# A nanobody against steroid Delta-isomerase, one mutant at a time

Our target was steroid Delta-isomerase from Pseudomonadota: MTDHLDHLAIKANIQSVTLASEGNKDAWLALYADDAILQDPVGKSPLEESGNGHAGKPAIEAFWDTVIGPSNIQIHVKKRIPSGDRHCAVLQTAINDMGNGKTTEVDMIATYEVDDNGLIKRMSAYWCFDDLMKQMF

Our binder was a nanobody, which began as: EVQLVESGGGLVQPGRSLTLSCAASGFTISLKIMGWYRQAPGKQRELVAAIYDKTAVEADSVKGRFTISRDNAKNSIYLQMNSLRPEDTALYYCARQPGMWVFGPYAVWGQGTQVTVSS

The predicted pose of the binder on its target:
């Protein structure tokens, strides 16, 4: 019972991080409900200027095409905490090989909310863009 | 039309200073990653400095000598270049970057301004 692998939101996180690291766009996008919201990071950033997130599958697909797909990312999950039947919070580190001999590490807290079918309604990743930027050199 | 126009390059003696400017049009720089790159003859283009909001970073080779800044009201970024050395000779480019994960393929580039440091 230590990993909560039957929990729908925990399963969504496991699938999301695995499929992103594998580069499997179609399966990754299929994890999201049609009207889902992706915030990565939460708040205004160069990746999403409004701060309201990437809303709906066309915007979430564009996020894959511009951010995840071109990257060489691995996500190490340190802890998964389920809450209720349809929510979880996870402590994880995103590790990206920039292809120039440099590797970046971003620690984050990510939250997932899923519907009754296990499709992601909202994913919110909390991380600091300035901390990533300081790793450029 | 999205455009970046660099200016302020020239021929200077070692130890002198230059200020490079980059005016952006067709977009607002305020929430973008903006940077200065340079390419010396026979070398790869390299990132010199980048700025996002109030966070500025500079390459180790120019740290302490070069300072990137921006003026959101003028929709412009600057590179203050002090204590110039012959090895700073390069074509300097202004760029808009989509993010730290994906540099290069989605960047918008200016035409560049030449800096030559020579006796």
């Amino acid at each position: 019972m230590t990993d909560h692998l039957d929990h729908l939101a925990i399963k969504a996180n496991i699938q999301s991080v695995t499929l992103a690291s594998e580069g499997n766009k179609d399966a990754w996008l299929a994890l999201y409900a049609d009207d889902a919201i992706l915030q990565d990071p939460v708040g205004k950033s160069p990746l999403e200027e409004s701060g309201n997130g990437h809303a709906g599958k066309p915007a979430i697909e564009a996020f894959w095409d511009t951010v995840i797909g071109p990257s060489n990312i691995q996500i190490h999950v340190k802890k998964r905490i389920p809450s209720g039947d349809r929510h979880c919070a996870v402590l994880q580190t995103a590790i990206n090989d920039m292809g120039n001999g440099k590797t970046t590490e971003v620690d984050m807290i990510a939250t997932y909310e899923v519907d009754d079918n296990g499709l992601i309604k909202r994913m919110s990743a909390y991380w600091c863009f300035d901390d990533l930027m300081k790793q450029m050199f | 039309e999205v455009q970046l126009v660099e200016s302020g390059g020239g021929l200077v003696q070692p130890g002198r200073s230059l200020t490079l400017s980059c005016a952006a049009s067709g977009f607002t720089i305020s929430l973008k990653i903006m940077g200065w790159y340079r390419q010396a003859p026979g070398k790869q283009r390299e990132l010199v400095a980048a700025i996002y909001d109030k966070t500025a970073v500079e390459a180790d080779s120019v740290k302490g000598r070069f300072t990137i800044s921006r003026d959101n009201a003028k929709n412009s970024i600057y590179l203050q270049m002090n204590s110039l050395r012959p090895e700073d000779t390069a074509l300097y480019y202004c760029a808009r970057q989509p993010g730290m994960w994906v540099f290069g393929p989605y960047a918008v580039w200016g035409q560049g301004t030449q800096v030559t440091v020579s006796s």

Residues are numbered sequentially along each chain, without an antibody numbering scheme. Every structure and outcome here came from computation, not from the lab.

Picture the site in three parts. One target loop presented K44, P46 and E49 to the nanobody's CDR1. A mostly helical stretch, from F129 to F137, offered hydrophobic side chains alongside the charged D130 and K134, and met much of CDR2. CDR3 touched that stretch too, and reached a patch around the target's T66, V67, P70 and N96.

## CDR3 and the patch around V67

The first mutant, W to F at position 101, ranked about level with the starting design. The tryptophan had rested against the target's V67, N96 and L132. The smaller phenylalanine only grazed V67, S71 and M98, and the binder's Y106 lost touch with target T66. Apparently those contacts added little or were easily compensated. W101 stayed.

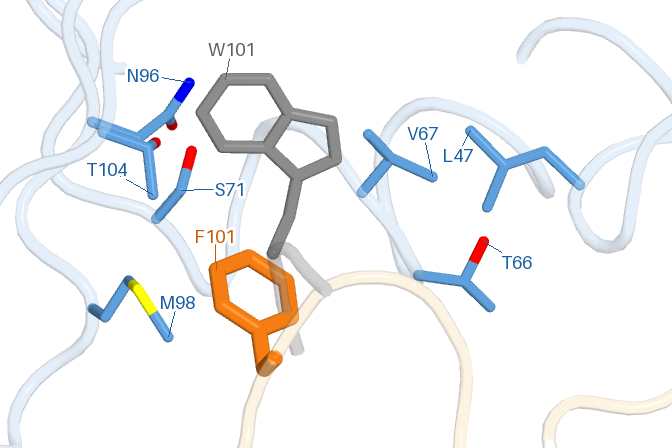
W to F at position 101, with the old side chain in gray, the new one in orange and target residues, including V67, S71, N96 and M98, in blue. Only one of the repeated predictions is pictured each time, with dashes for its possible hydrogen bonds; the text follows the consensus of the predictions, so the two can differ.

## CDR1 and CDR2, from P46 to F137

K to Y at position 32, paired with Y to G at position 52, scored below the starting design. K32 had formed a salt bridge with target E49, while Y52 had lain against the target's P46, F129, D130 and M133. The mutant could not be placed reliably on the target. Losing either the charge or the ring could have been costly.

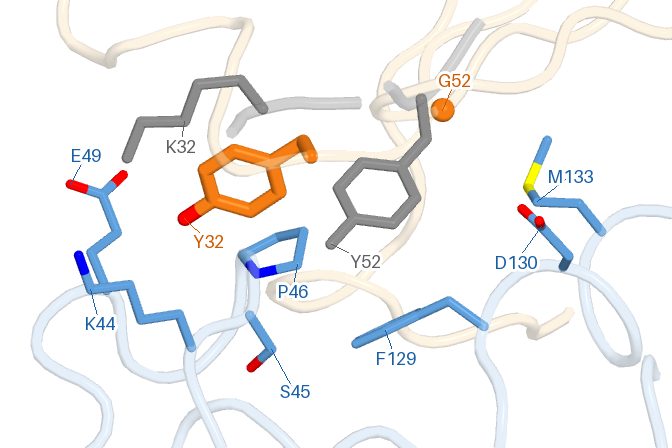
Y to G at position 52 and K to Y at position 32, with target residues including P46, E49, F129 and M133.

I to V at position 33 outperformed the starting design in silico and became the best design so far. Valine kept this CDR1 position's contacts with target P46 and F129 and added M133. It is branched and hydrophobic like isoleucine but one carbon smaller, which may have let the surfaces settle closer together.

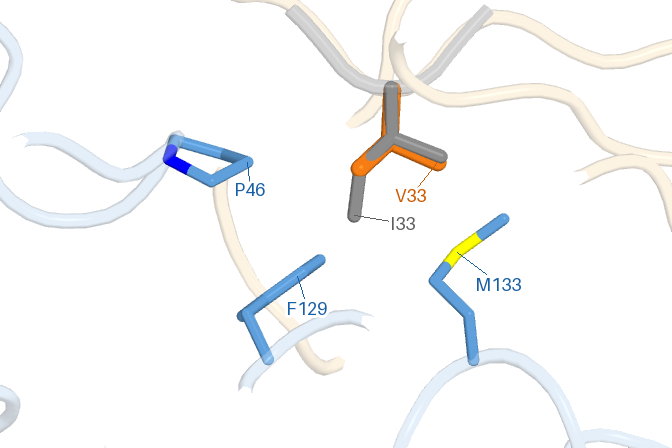
I to V at position 33, beside target P46, F129 and M133.

Next came V to L at position 57 with E to V at position 58, and the predicted effect was negative. In CDR2, leucine retained valine's contacts with target M133 and F137 and also reached K134. Position 58 only brushed F137, before and after. Farther away, the binder's K32 lost its packing against target E49, so a local gain may have come at a cost elsewhere.

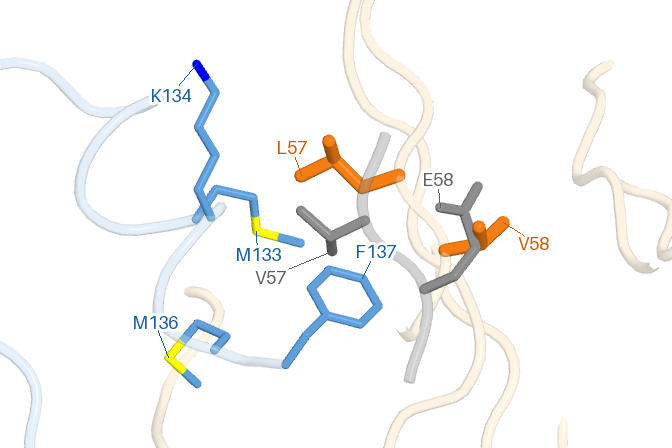
V to L at position 57 and E to V at position 58, near target M133, K134, M136 and F137.

Y to F at position 52 together with V to Y at position 57 ranked far lower than the best design so far. F52 still met target P46 and F129 but gave up D130 and M133. Y57 hydrogen-bonded to target D130 and lay against it, M133, K134 and F137. Meanwhile the nanobody shifted: its T55 lost both hydrogen bond and packing with D130, and its K32 stopped packing against E49. Perhaps the bulky tyrosine displaced its neighbours, though the missing hydroxyl at 52 could also have mattered.

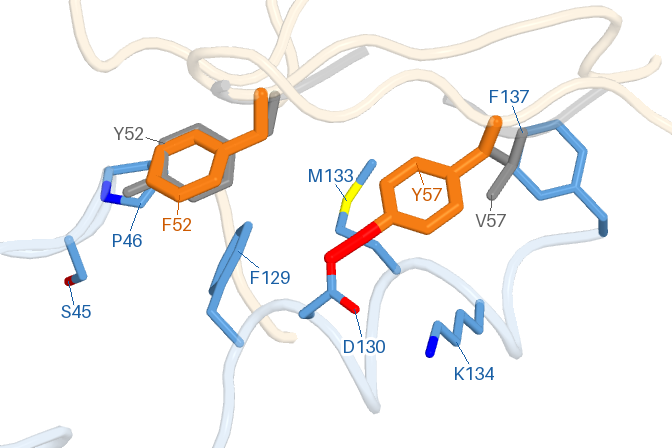
V to Y at position 57 and Y to F at position 52, with target residues including P46, D130, M133 and F137.

K to Y at position 32, this time with A to Y at position 50, scored far below the best design so far. The small A50 had sat against target M136, and K32 had paired with target E49. No dependable arrangement emerged for the mutant. A ring in alanine's place may have crowded the interface, but its effect could not be separated from removing the salt bridge.

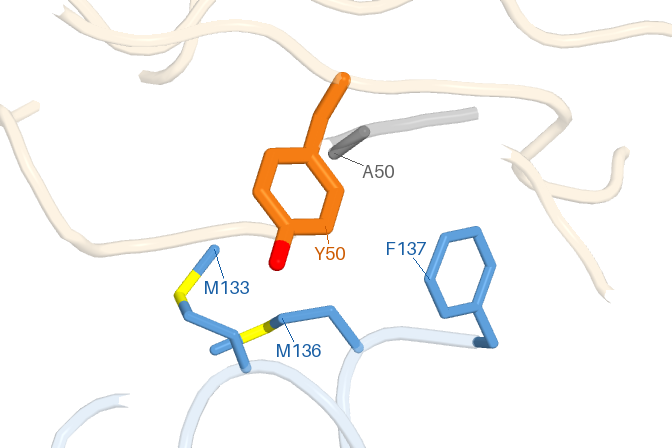
A to Y at position 50, with target M133, M136 and F137.

## CDR3 between P70 and G99

For D to S at position 53 with W to Y at position 101, the predicted effect was positive, and both substitutions were kept. D53, in CDR2, had made no consistent contact, whereas serine lightly touched target D130. In the preceding design, W101 had hydrogen-bonded to the backbone of target T66 and V67 and leaned on V67, S71 and N96. Tyrosine lay against P70 instead. These contacts did not obviously explain the gain. Removing a negative charge near D130 might have helped, as might the smaller ring.

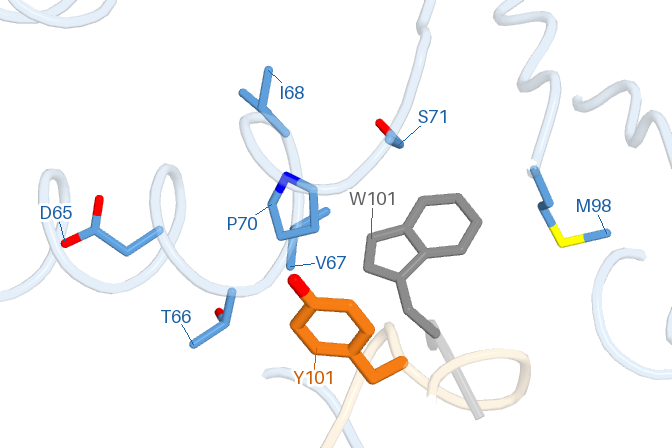
W to Y at position 101, among target residues including T66, V67, P70 and S71.

F to Y at position 103 ranked higher again and was carried forward. Phenylalanine had contacted target M136, while tyrosine just skimmed G99, in another part of the site. The added hydroxyl may have favored a different CDR3 arrangement, since so faint a contact hardly accounted for the result.

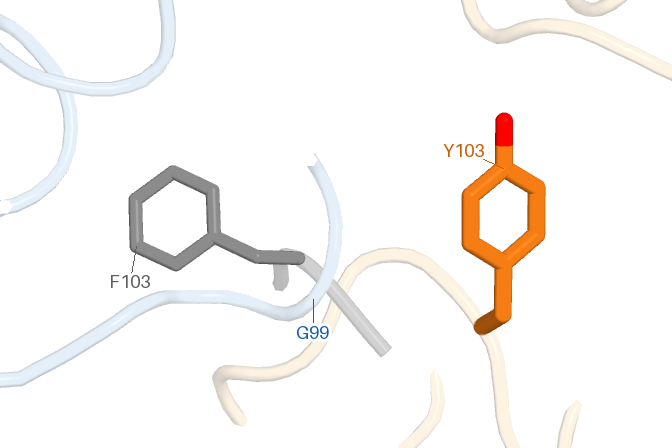
F to Y at position 103 near target G99, with the old binder laid onto the new pose.

Y to N at position 101 underperformed that design in silico. By then, Y101 was hydrogen-bonding to target N96 and the backbone of V67, nestled among V67, P70, S71 and M98. Asparagine made no lasting contact. The binder's L47 also lost target M136, and its M100 lost target F129. Asparagine can form hydrogen bonds, but it probably lacked the reach and surface of a ring.

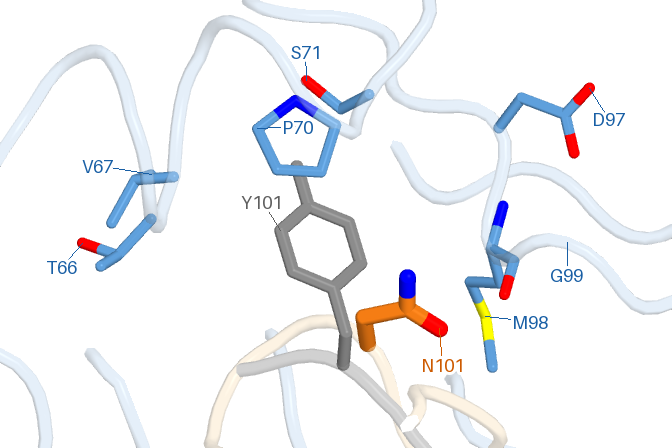
Y to N at position 101, with target residues including V67, P70, S71 and M98.

## The surfaces around E49 and D130

L to R at position 31 with T to R at position 55 scored far below the best design so far. L31 had rested on target K44 and E49. T55 had hydrogen-bonded to target D130 and fitted against D130, M133 and K134. The mutant's placement was uncertain. Both substitutions introduced a long, positive side chain near a target lysine, so crowding and repulsion were each plausible.

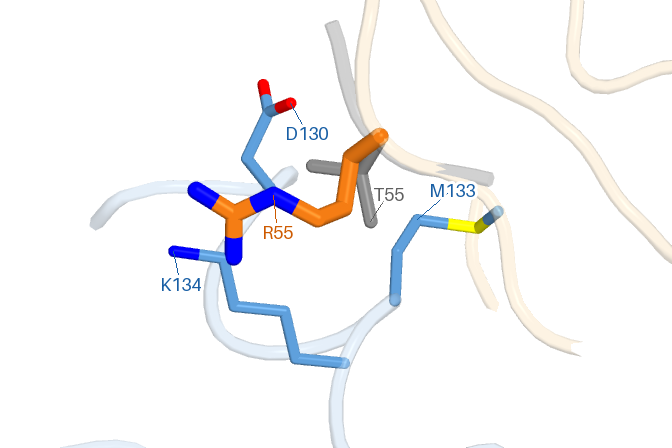
T to R at position 55 beside target D130, M133 and K134, with the mutant laid onto the earlier design's pose.

I to F at position 51 with Y to D at position 52 had a strongly negative predicted effect. I51 had only grazed target M133, whereas Y52 had spanned P46, F129, D130 and M133. Again there was no trustworthy model of the complex. Trading a ring for a negative charge near D130 looked unfavorable, although the larger residue at 51 could also have disturbed CDR2.

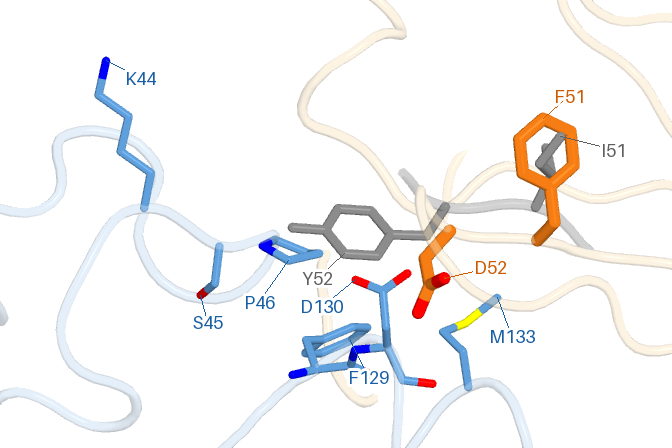
Y to D at position 52 and I to F at position 51, laid onto the earlier design's pose, with target residues including P46, F129, D130 and M133.

S to D at position 30 with T to V at position 55 scored above the best design so far and replaced it. Position 30, in CDR1, had no stable contact in either form. V55 packed against target D130, M133 and K134 as threonine had, but without the hydrogen bonds to D130, and the binder's Y52 also lost that aspartate. So those bonds were dispensable here. Valine, similar in shape but nonpolar, may have suited M133, or D30 may have acted through longer-range electrostatics.

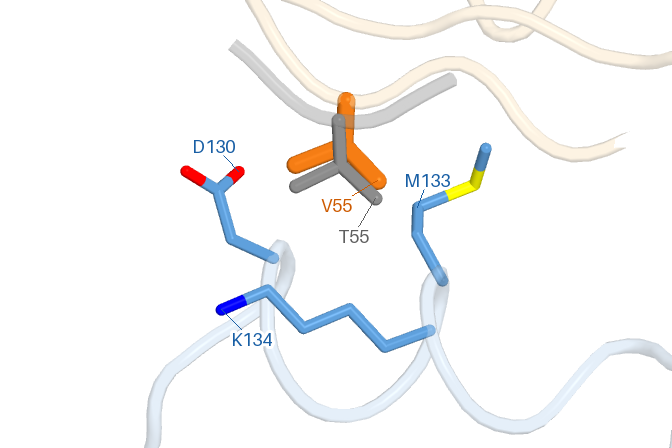
T to V at position 55, beside target D130, M133 and K134.

## The hydrophobic surface at M133 and M136

V to M at position 33 with Q to L at position 97 ranked far lower than this new design. Methionine kept target P46, F129 and M133 and extended to M136, while leucine lost glutamine's slight touch on M136. The binder's Y52 and Y103 picked up target S45 and N100, respectively, but its L47, A50 and V57 all lost M136. The longer side chain at 33 may have intruded on that shared packing, though it was not tested alone.

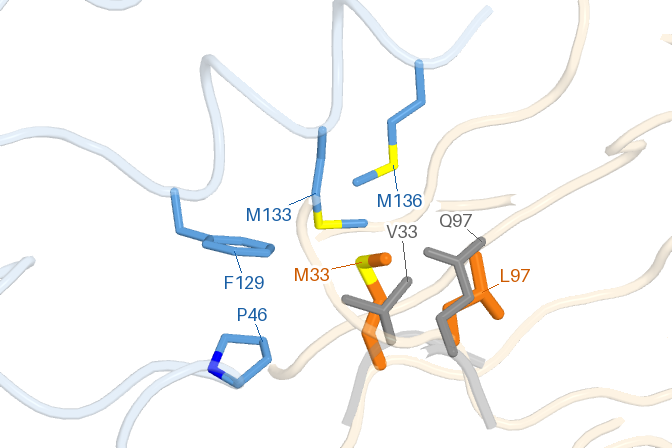
V to M at position 33 and Q to L at position 97, with target P46, F129, M133 and M136.

Q to R at position 97, on its own, also scored far below the best design so far. From the base of CDR3, arginine made fuller contact with target M136, which the binder's M100 now reached too. However, the binder's L47 lost M136, its M100 lost the target's L47, and its Y101 lost the hydrogen bond to the backbone of target V67. Accommodating a long, charged residue seemed to unsettle more useful contacts.

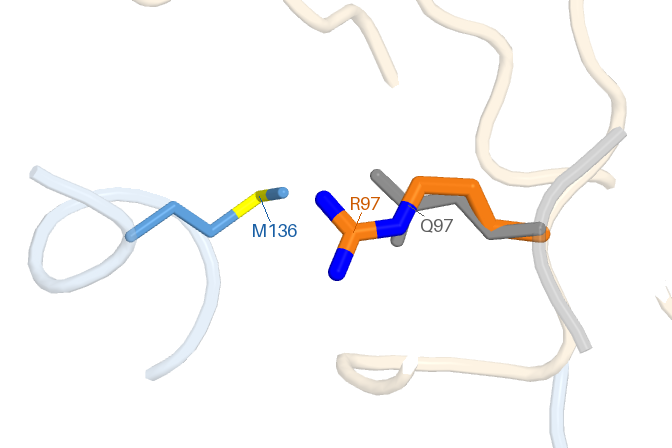
Q to R at position 97, beside target M136.

V to T at position 33 underperformed the best design so far in silico. Threonine held on to target M133 but lost P46 and F129, while the binder's M100 gained target V67. Swapping a methyl for a hydroxyl hardly changed the size, so polarity was the likely problem on this hydrophobic surface.

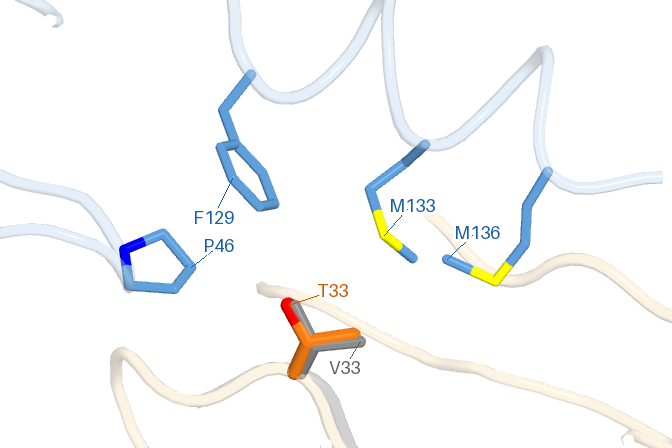
V to T at position 33, with target P46, F129, M133 and M136.

## The whole interface

The best design overall ranked far higher than the start. It carried S to D at position 30, I to V at 33, D to S at 53, T to V at 55, W to Y at 101 and F to Y at 103.

Its sequence was: EVQLVESGGGLVQPGRSLTLSCAASGFTIDLKVMGWYRQAPGKQRELVAAIYSKVAVEADSVKGRFTISRDNAKNSIYLQMNSLRPEDTALYYCARQPGMYVYGPYAVWGQGTQVTVSS

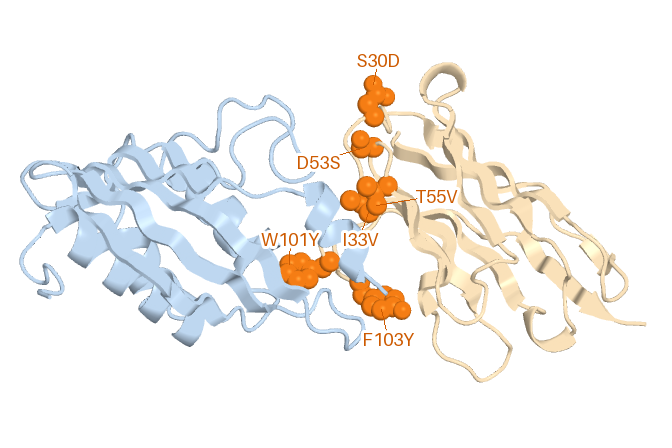
The final complex, with the target in pale blue, the binder in pale orange and side chains that differ from the start as orange spheres.

So what did this target want? In the confidently modelled final interface, the binder's V33 and Y52 covered target P46, F129 and M133. Its L47, A50, V55, V57 and A59 continued that hydrophobic cover along target M133, M136 and F137. In CDR1, L31 lay against target K44 and E49, and K32 kept its salt bridge. In CDR3, M100 met target L47, F129 and L132, Y101 hydrogen-bonded to V67 and N96, V102 formed a backbone hydrogen bond with M98, and Y103 rested on G99.

The predictions most directly favored a compact, nonpolar valine at binder position 33, an aromatic ring at 101 and tyrosine over phenylalanine at 103. With less certainty, because the substitutions came in pairs, they favored lysine at 32, tyrosine at 52 and small hydrophobic residues at 50, 55 and 57. They argued against threonine at 33, asparagine at 101 and arginine at 97, and more broadly against extra bulk facing the target from M133 to F137, even when the larger side chain made new contacts of its own.